# Shaping an antibody Fv against XisI

The target, XisI protein from Nostocales: MDKLEKYRQIIVSIVEKHAKYKPSHGRIEALSICDQESDNYLLMDTGWDKTGRVHAVVFHVRIIDSKIYIEWDGTERGITTHIGT

The starting antibody Fv: VH: QVQLQESGPGLVKPSETLSLTCTVSGGSIDSVLVQWGWIRQPPGKGLEWIGSILSVGITFYNPSLKSRVTISVDTSKNQFSLKMNSMTAADTAVYYCARARPLIKGIILFLDGIIFDYWGQGTLVTVSS VL: QSALTQPPSVSGAPGQRVAISCTGSSAYIGADNYVHWYQQLPRTAPKLLIYGNTNRPSGVPDRFSGSQSGTSASLVITGLQPEDEADYFCQSTDSNRGHSVFGTGTKVTVL

Predicted starting complex, target first:
């Protein structure tokens, strides 16, 4: 398995790990969107809660020229929180 | 604060298999962005990276050692391990486990910008007949 | 050897400046590679000293600095102190395979 394919699998594992956190209220669905052809990896919340429509990108990661871009991170703690700064 | 501790035998006979375990405390091994690595240092010599593993099981190995090295992770025990087959006197070294984090610059994550930011104390492994 | 090469030793008097080079091919030091430096005091584990070519972790004195140009990186110690006597290693990761490599190591002696 080459380096880029390993990185893709790491990013997919991040999306899938976060998708296991389902909201415990309303009819909100966590959607994993992993498109390896374009190297776009998203987790989305979609559905309805007691206050109305929910439709949000939770995070969006891209691979461009073998570099990983965290295009959006709306998670409460950040997907890089476990890494020291 | 993350701490790492190597454990395993200090003496291995030639041709036998080395088995070492690294126990992680003060933090979870189950971080998808972190690599858990093994590095060795023969007495009086430099550092040689052996390999690294992510908690999801993806591995990177030094190509000169790859044929005889296996690195594994047990997230339930917060541990990762090294097995190295066919040991010889040339494999006598201090063996370190270490945590490796990626370099982050702005929104760019460099998974290949591996930074060994926490190290175990090391354990001497002697290969002697 | 095609890895990262460092001088075997450098020396200086207290208060002086020493520099340690780390040279490699473009696969290890270049636009897409970052060099990290480690200090190893006698009989201890290595400790991260500089990362990402130039950054100091918390607790590392500002007399330690790093730089990179072309296929070479440099660690500079100014105001050399007796406790700086140690082995110093550079490290990077191959841009194609993701394989880490350490430099050959430099012993710093304080005269």
């Amino acid at each position: 398995m080459d380096k880029l394919e390993k990185y893709r699998q790491i990013i997919v594992s991040i999306v899938e790990k976060h998708a296991k956190y389902k909201p415990s209220h309303g009819r909100i669905e966590a959607l994993s969107i992993c498109d390896q052809e374009s190297d776009n990896y998203l987790l989305m919340d979609t559905g309805w809660d007691k206050t109305g429509r929910v439709h949000a990108v939770v995070f969006h990661v891209r691979i461009i020229d073998s570099k990983i871009y965290i295009e959006w991170d709306g998670t409460e703690r950040g997907i890089t929180t476990h890494i020291g700064t | 604060q993350v701490q790492l501790q190597e454990s395993g035998p200090g003496l291995v006979k030639p041709s036998e298999t080395l088995s070492l375990t690294c126990t992680v405390s003060g933090g979870s091994i189950d971080s998808v962005l972190v690599q858990w690595g093994w590095i060795r240092q023969p007495p009086g010599k430099g550092l040689e990276w052996i390999g690294s593993i992510l908690s999801v099981g993806i591995t990177f190995y030094n190509p000169s050692l790859k044929s005889r090295v296996t690195i594994s992770v047990d997230t339930s025990k917060n541990q990762f391990s090294l097995k190295m087959n066919s040991m010889t006197a040339a494999d006598t070294a201090v063996y370190y486990c270490a945590r490796a984090r990626p370099l982050i610059k702005g929104i760019i994550l460099f998974l290949d910008g591996i930074i060994f930011d926490y190290w175990g104390q090391g354990t001497l492994v002697t290969v002697s007949s | 050897q095609s890895a990262l090469t460092q001088p075997p030793s450098v020396s200086g008097a207290p208060g002086q400046r020493v520099a340690i080079s780390c040279t490699g091919s473009s696969a290890y030091i270049g636009a897409d590679n970052y060099v990290h430096w480690y200090q190893q005091l006698p009989r201890t584990a290595p400790k991260l000293l500089i990362y990402g070519n130039t950054n100091r972790p918390s607790g590392v004195p500002d007399r330690f600095s790093g730089s990179q140009s072309g296929t070479s990186a440099s660690l500079v110690i100014t105001g050399l102190q007796p406790e700086d006597e140690a082995d110093y290693f550079c490290q990077s990761t191959d841009s194609n395979r993701g394989h880490s490599v350490f430099g050959t190591g430099t012993k710093v002696t304080v005269l």

The site combines a helical surface running from K3 to Y21, a strand from K67 to E71, and a loop from G78 to T85. It mixes exposed isoleucines with several lysines. Binder residues are marked HC (heavy chain) or LC (light chain) and numbered sequentially along each chain; unmarked residues belong to the target.

At the start, HC CDR1 and CDR2 lie mainly against the helical surface, while HC CDR3 runs along the strand and reaches the loop. All structures and binding outcomes here are predictions, with no experimental measurements behind them. Each variant is built on, and compared with, the incumbent, meaning the best design so far.

## The strand and its surroundings

The first variant, HC I108→L, is predicted to bind much more weakly. The isoleucine rests against K67 and Y69. Leucine leaves K67, contacts I68, Y69 and I70, and forms a backbone hydrogen bond with I68. The pose shifts, separating HC L33 from I14 and HC I58 from K6 and Q9. Isoleucine's branching near the backbone favors extended strands, so it may help hold this loop in register.

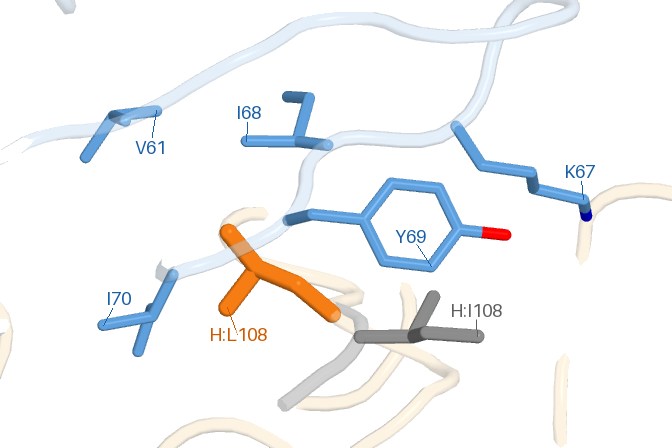
HC I108→L beside V61 and K67 to I70, with the old side chain gray, the new one orange and target residues blue. Here and below, any dashes link polar atoms that lie close in one sampled model; only those that persist from model to model count as bonds in the text.

HC T59→D/I104→W scores level with the incumbent and is not kept. HC 59 still bonds to K6 through its backbone, an interaction that needs no particular side chain. At HC 104 in CDR3, tryptophan retains T80 and trades I83 for I70, apparently exchanging one hydrophobic contact for another.

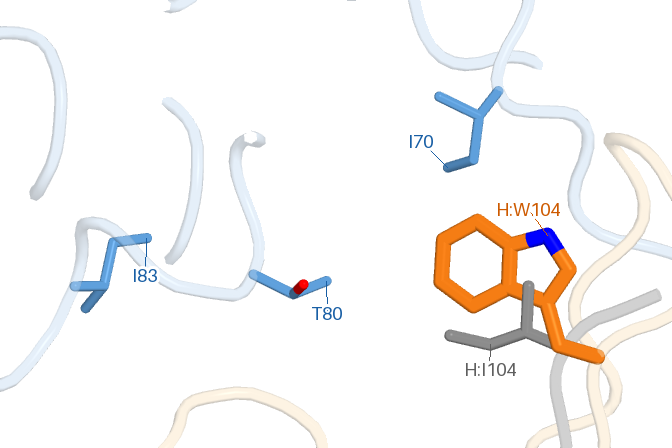
HC I104→W with target I70, T80 and I83.

HC V56→T leaves predicted binding about the same, so valine stays. Both of these similarly shaped CDR2 residues lie against S13, and the added hydroxyl shows no new hydrogen bond.

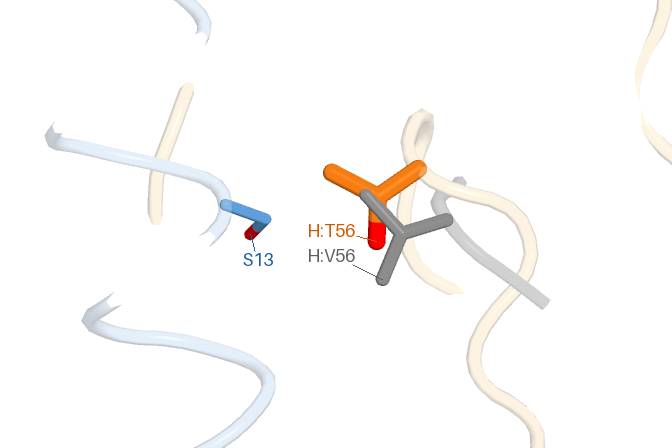
HC V56→T next to target S13.

## Around K3 and K67

LC D32→N is far less likely to bind, by the model. The CDR1 aspartate forms a salt bridge with K67; with asparagine, the model cannot settle on a reliable complex. Because the swap preserves size while removing charge, the negative charge is probably what matters.

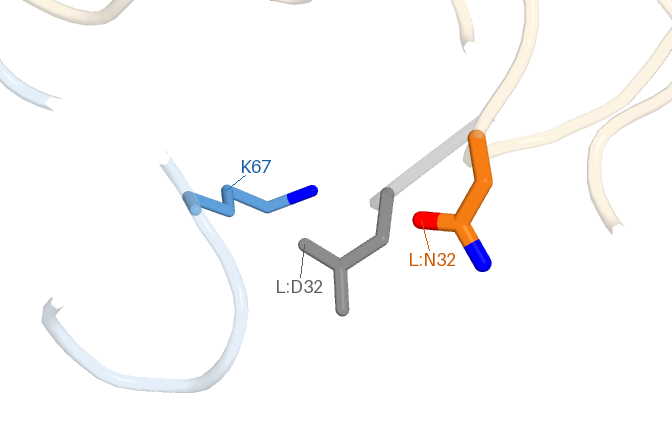
LC D32→N and target K67.

HC D112→E is predicted to weaken binding greatly. Glutamate keeps this CDR3 position's salt bridge to K3 and adds a hydrogen bond to Y7, but the antibody moves. HC I108 gains strand contacts, while HC I58 and T59 lose K6 and HC I104 loses I83. The longer side chain may reach its partner only at the expense of the fit elsewhere.

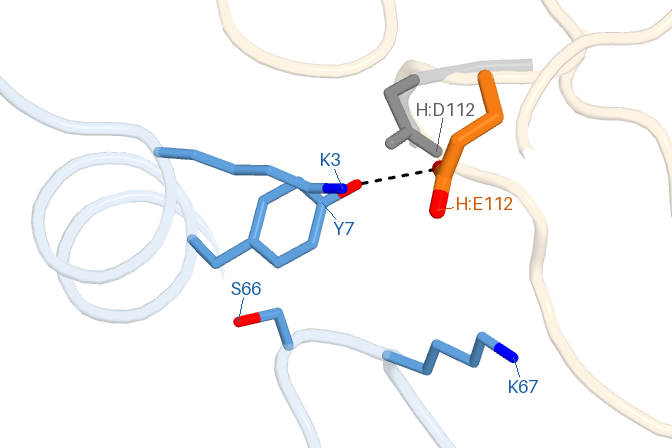
HC D112→E among target K3, Y7, S66 and K67.

HC L111→K scores far below the incumbent. Leucine nestles against Y7 and I68, whereas the lysine variant yields no dependable structure to inspect. A plausible cause is the positive charge, introduced beside a hydrophobic patch and close to K3 and K67.

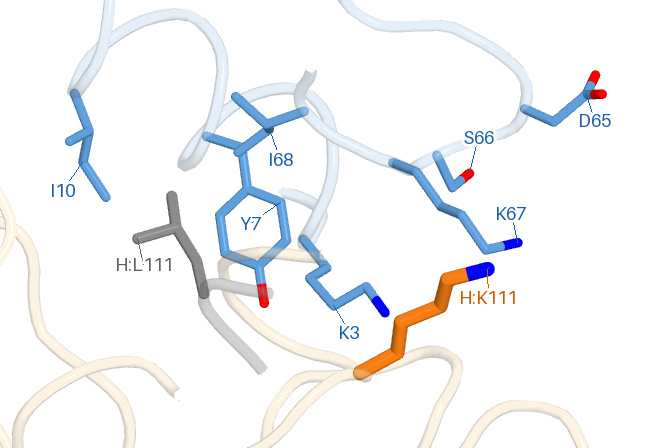
HC L111→K, laid onto the earlier design's pose, near target K3, Y7, I10, K67 and I68.

## Between the helix and the terminal loop

HC V32→D is predicted to bind more tightly and becomes the incumbent. This CDR1 valine contacts I14. Aspartate keeps that contact, reaches I79, forms a salt bridge with K17 and hydrogen bonds to H18. The position borders both hydrophobic and polar residues, and a short acid probably helps by engaging the polar partners that valine cannot.

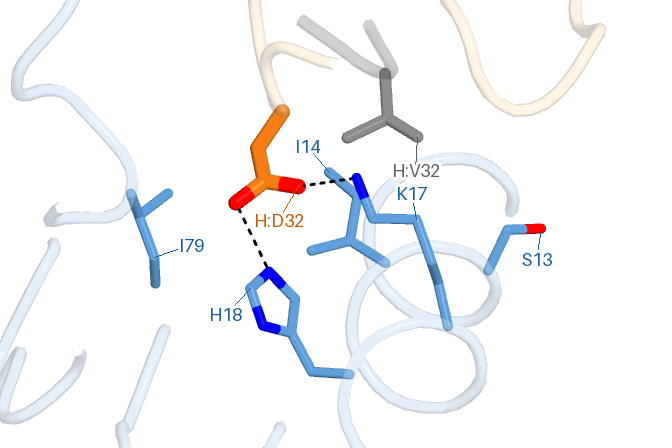
HC V32→D with target S13, I14, K17, H18 and I79.

HC R101→S is predicted to strengthen binding and is carried forward. Arginine lies against I83 and G84, while serine only grazes T81 and I83. Its neighbors gain: HC V34 meets T81, HC I104 meets T80, and HC R99 bonds to the backbone of T85, although some contacts with Y7 and I79 disappear. Removing a bulky, charged side chain from CDR3 may let the target's loop settle against the antibody.

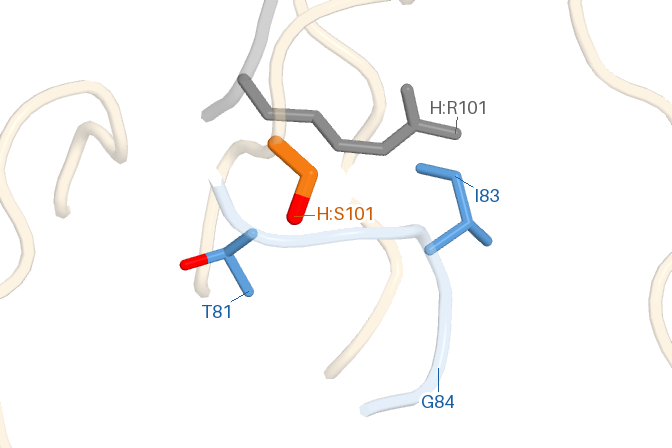
HC R101→S beside target T81, I83 and G84.

HC L33→F/S101→T scores above the incumbent and replaces it. Where leucine touched only I14, phenylalanine reaches I10, I11, I14, I68 and I70, spanning the hydrophobic surface between helix and strand. Threonine makes firmer contact with I83 than serine did, while remaining small. Both changes suit their surroundings, but the gain cannot be assigned to either alone.

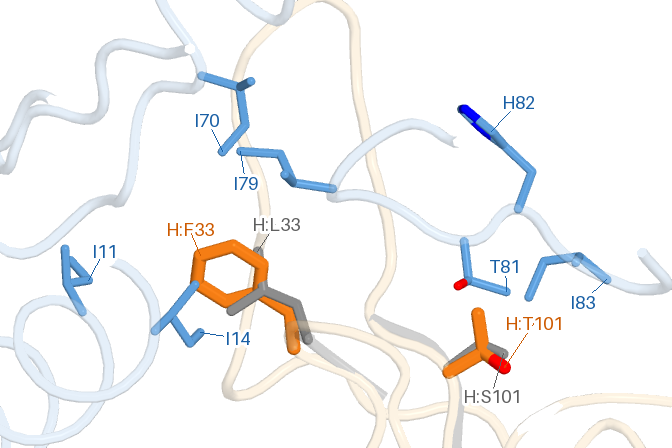
HC L33→F/S101→T among target I11, I14, I70, I79, T81, H82 and I83.

## Along the strand and the rim

HC L109→I with LC S95→K makes no appreciable difference to predicted binding, and neither swap is retained. HC 109 keeps its backbone bond to I68 and its contacts with I68 and I70, adding T80, while HC F33 loses I11. LC 95 still bonds to K3 through its backbone. The preserved main-chain interactions may explain the tolerance.

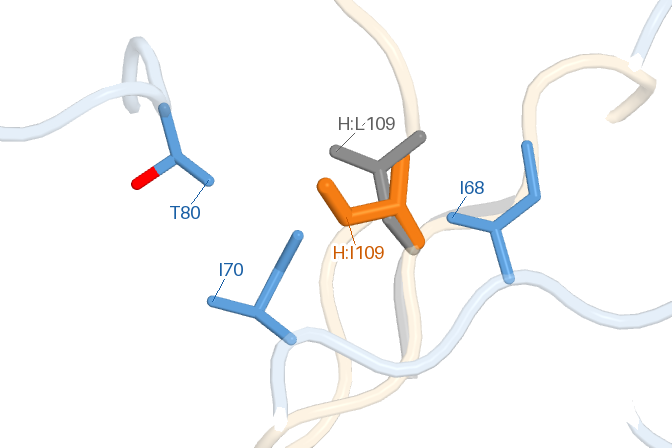
HC L109→I with target I68, I70 and T80.

The CDR2 variant HC S55→A/I58→T scores about even with the incumbent, which stays. Serine only brushed K17, and alanine has no lasting contact. Threonine holds K6 and I10 but gives up Q9. Small gains and losses elsewhere accompany the swaps, and the full bulk of isoleucine seems unnecessary here.

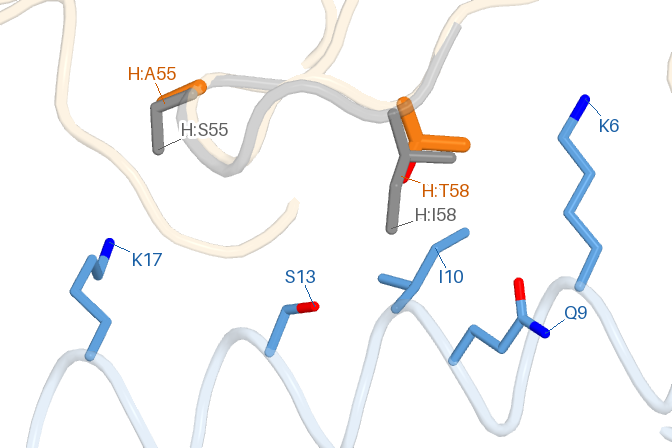
HC S55→A/I58→T near target K6, Q9, I10, S13 and K17.

HC I107→N with LC N96→S is about as likely to bind, by the model, and is set aside. Asparagine loses isoleucine's contact with Y69 but preserves the backbone pairing with I70 and adds a side-chain bond to that residue's backbone. LC 96 only skims K3 in either form. The pairing at HC 107 appears more important than hydrophobicity.

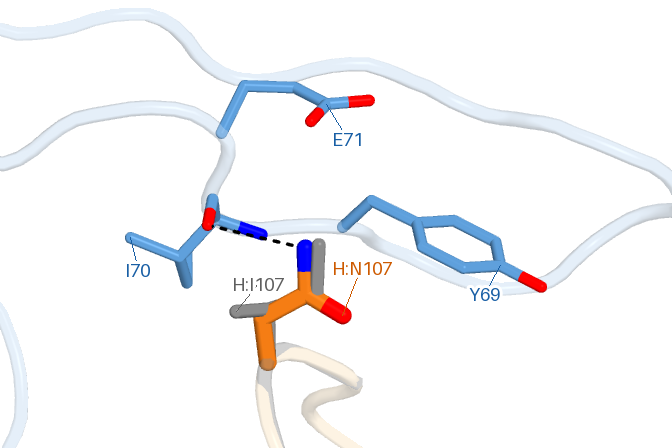
HC I107→N alongside target Y69, I70 and E71.

With HC F110→W, predicted binding is essentially unchanged, and phenylalanine remains. Either ring lies against K67, whose long side chain can rest on an aromatic face. The larger ring finds no additional partner.

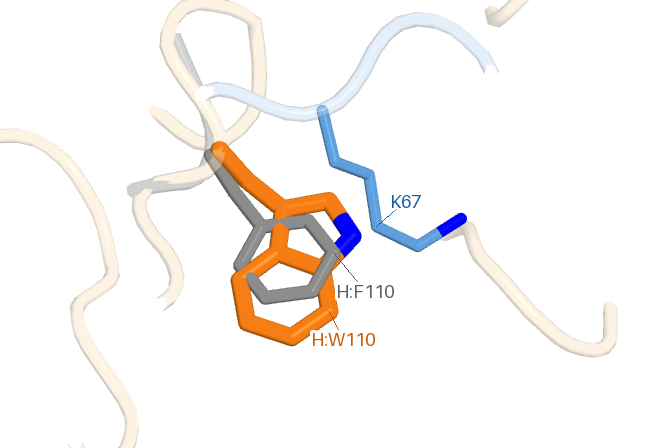
HC F110→W against target K67.

HC I107→K also scores on a par with the incumbent and is not adopted. Lysine keeps the backbone pairing with I70 and exchanges the Y69 contact for a salt bridge with E71. Elsewhere, HC F33 loses I11 and HC D112 loses its backbone bond to Y7. Those losses, or the cost of stripping water from the charges, may offset the new bridge.

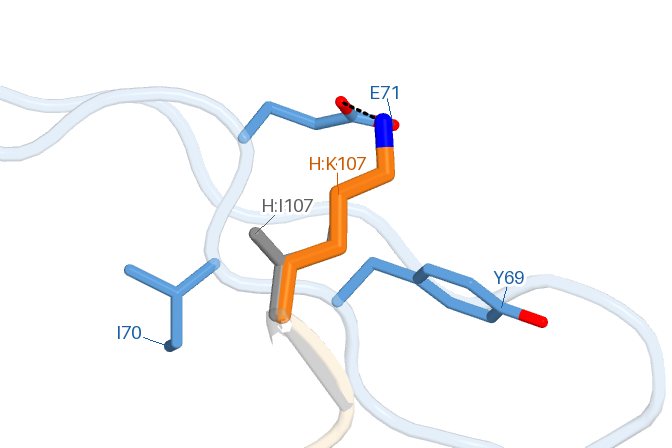
HC I107→K with target Y69, I70 and E71.

HC V34→T is predicted to bind about equally well, so the incumbent stands. In CDR1, valine's nonpolar contact with T81 becomes a hydrogen bond. A hydroxyl can bond to water just as readily, which may explain why nothing is gained.

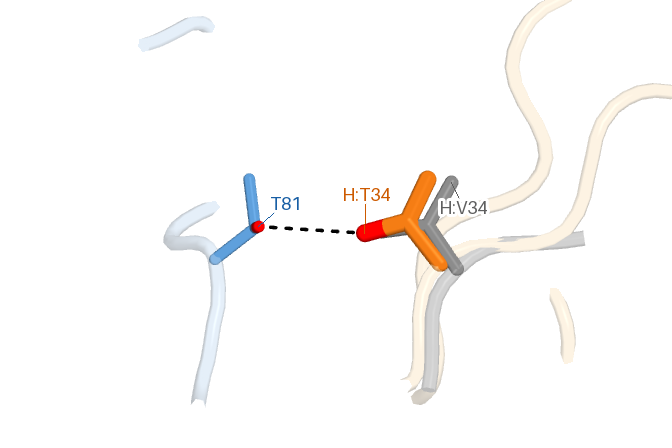
HC V34→T next to target T81.

HC L111→S leaves predicted binding roughly where it was and is not kept. Serine gives up leucine's contacts with I10 and I68, stays against Y7 and hydrogen bonds to K3. HC Q35 and F60 also pick up Y7, while HC F33 loses I70. Leucine is therefore dispensable in this design. That suggests lysine's charge or length caused the earlier drop, although lysine was tried in a different background.

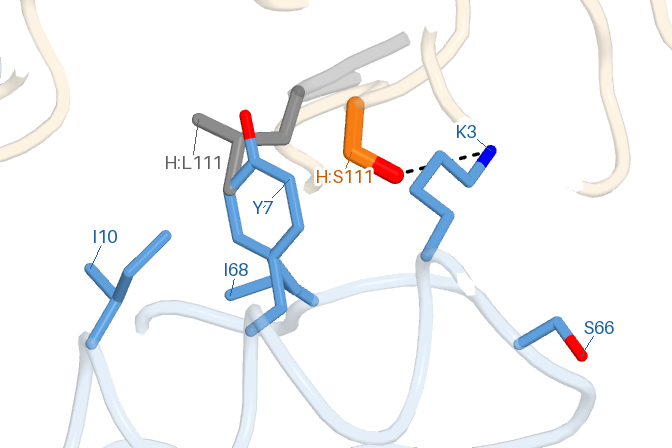
HC L111→S among target K3, Y7, I10, S66 and I68.

## The assembled interface

The best design carries HC V32→D/L33→F/R101→T and the original light chain. It is predicted to bind much more tightly than the start, and its interface is modelled with confidence.

Its sequence: VH: QVQLQESGPGLVKPSETLSLTCTVSGGSIDSDFVQWGWIRQPPGKGLEWIGSILSVGITFYNPSLKSRVTISVDTSKNQFSLKMNSMTAADTAVYYCARATPLIKGIILFLDGIIFDYWGQGTLVTVSS VL: QSALTQPPSVSGAPGQRVAISCTGSSAYIGADNYVHWYQQLPRTAPKLLIYGNTNRPSGVPDRFSGSQSGTSASLVITGLQPEDEADYFCQSTDSNRGHSVFGTGTKVTVL

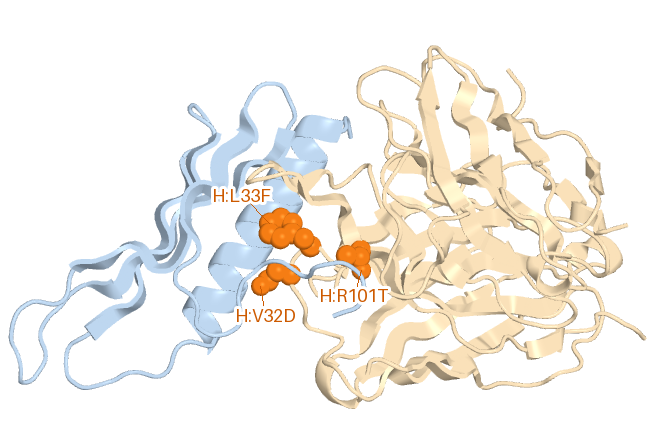
The whole final complex, with the target pale blue, the binder pale orange and side chains that differ from the start shown as orange spheres.

## What XisI wants from a binder

The predictions favor acids facing the target's lysines: LC D32 at K67, HC D112 at K3, and HC D32 at K17 and H18, alongside HC D30. They favor a small, uncharged residue at HC 101 beside I83. The best design also places phenylalanine at HC 33 among the isoleucines of the helix and strand, though that swap was only tried together with HC T101.

Along the strand, the models favor preserving the backbone pairing of HC 107 with I70 and HC 109 with I68, with isoleucine between them at HC 108. The side chains at HC 107 and 110, like those at HC 34 and 56, tolerate the changes tried without predicted benefit.

The predictions argue against neutralizing LC D32, lengthening HC D112, using leucine at HC 108, or placing lysine at HC 111 or arginine at HC 101. Even a conservative swap that adds a hydrogen bond can be costly in the model when the rest of the antibody shifts with it.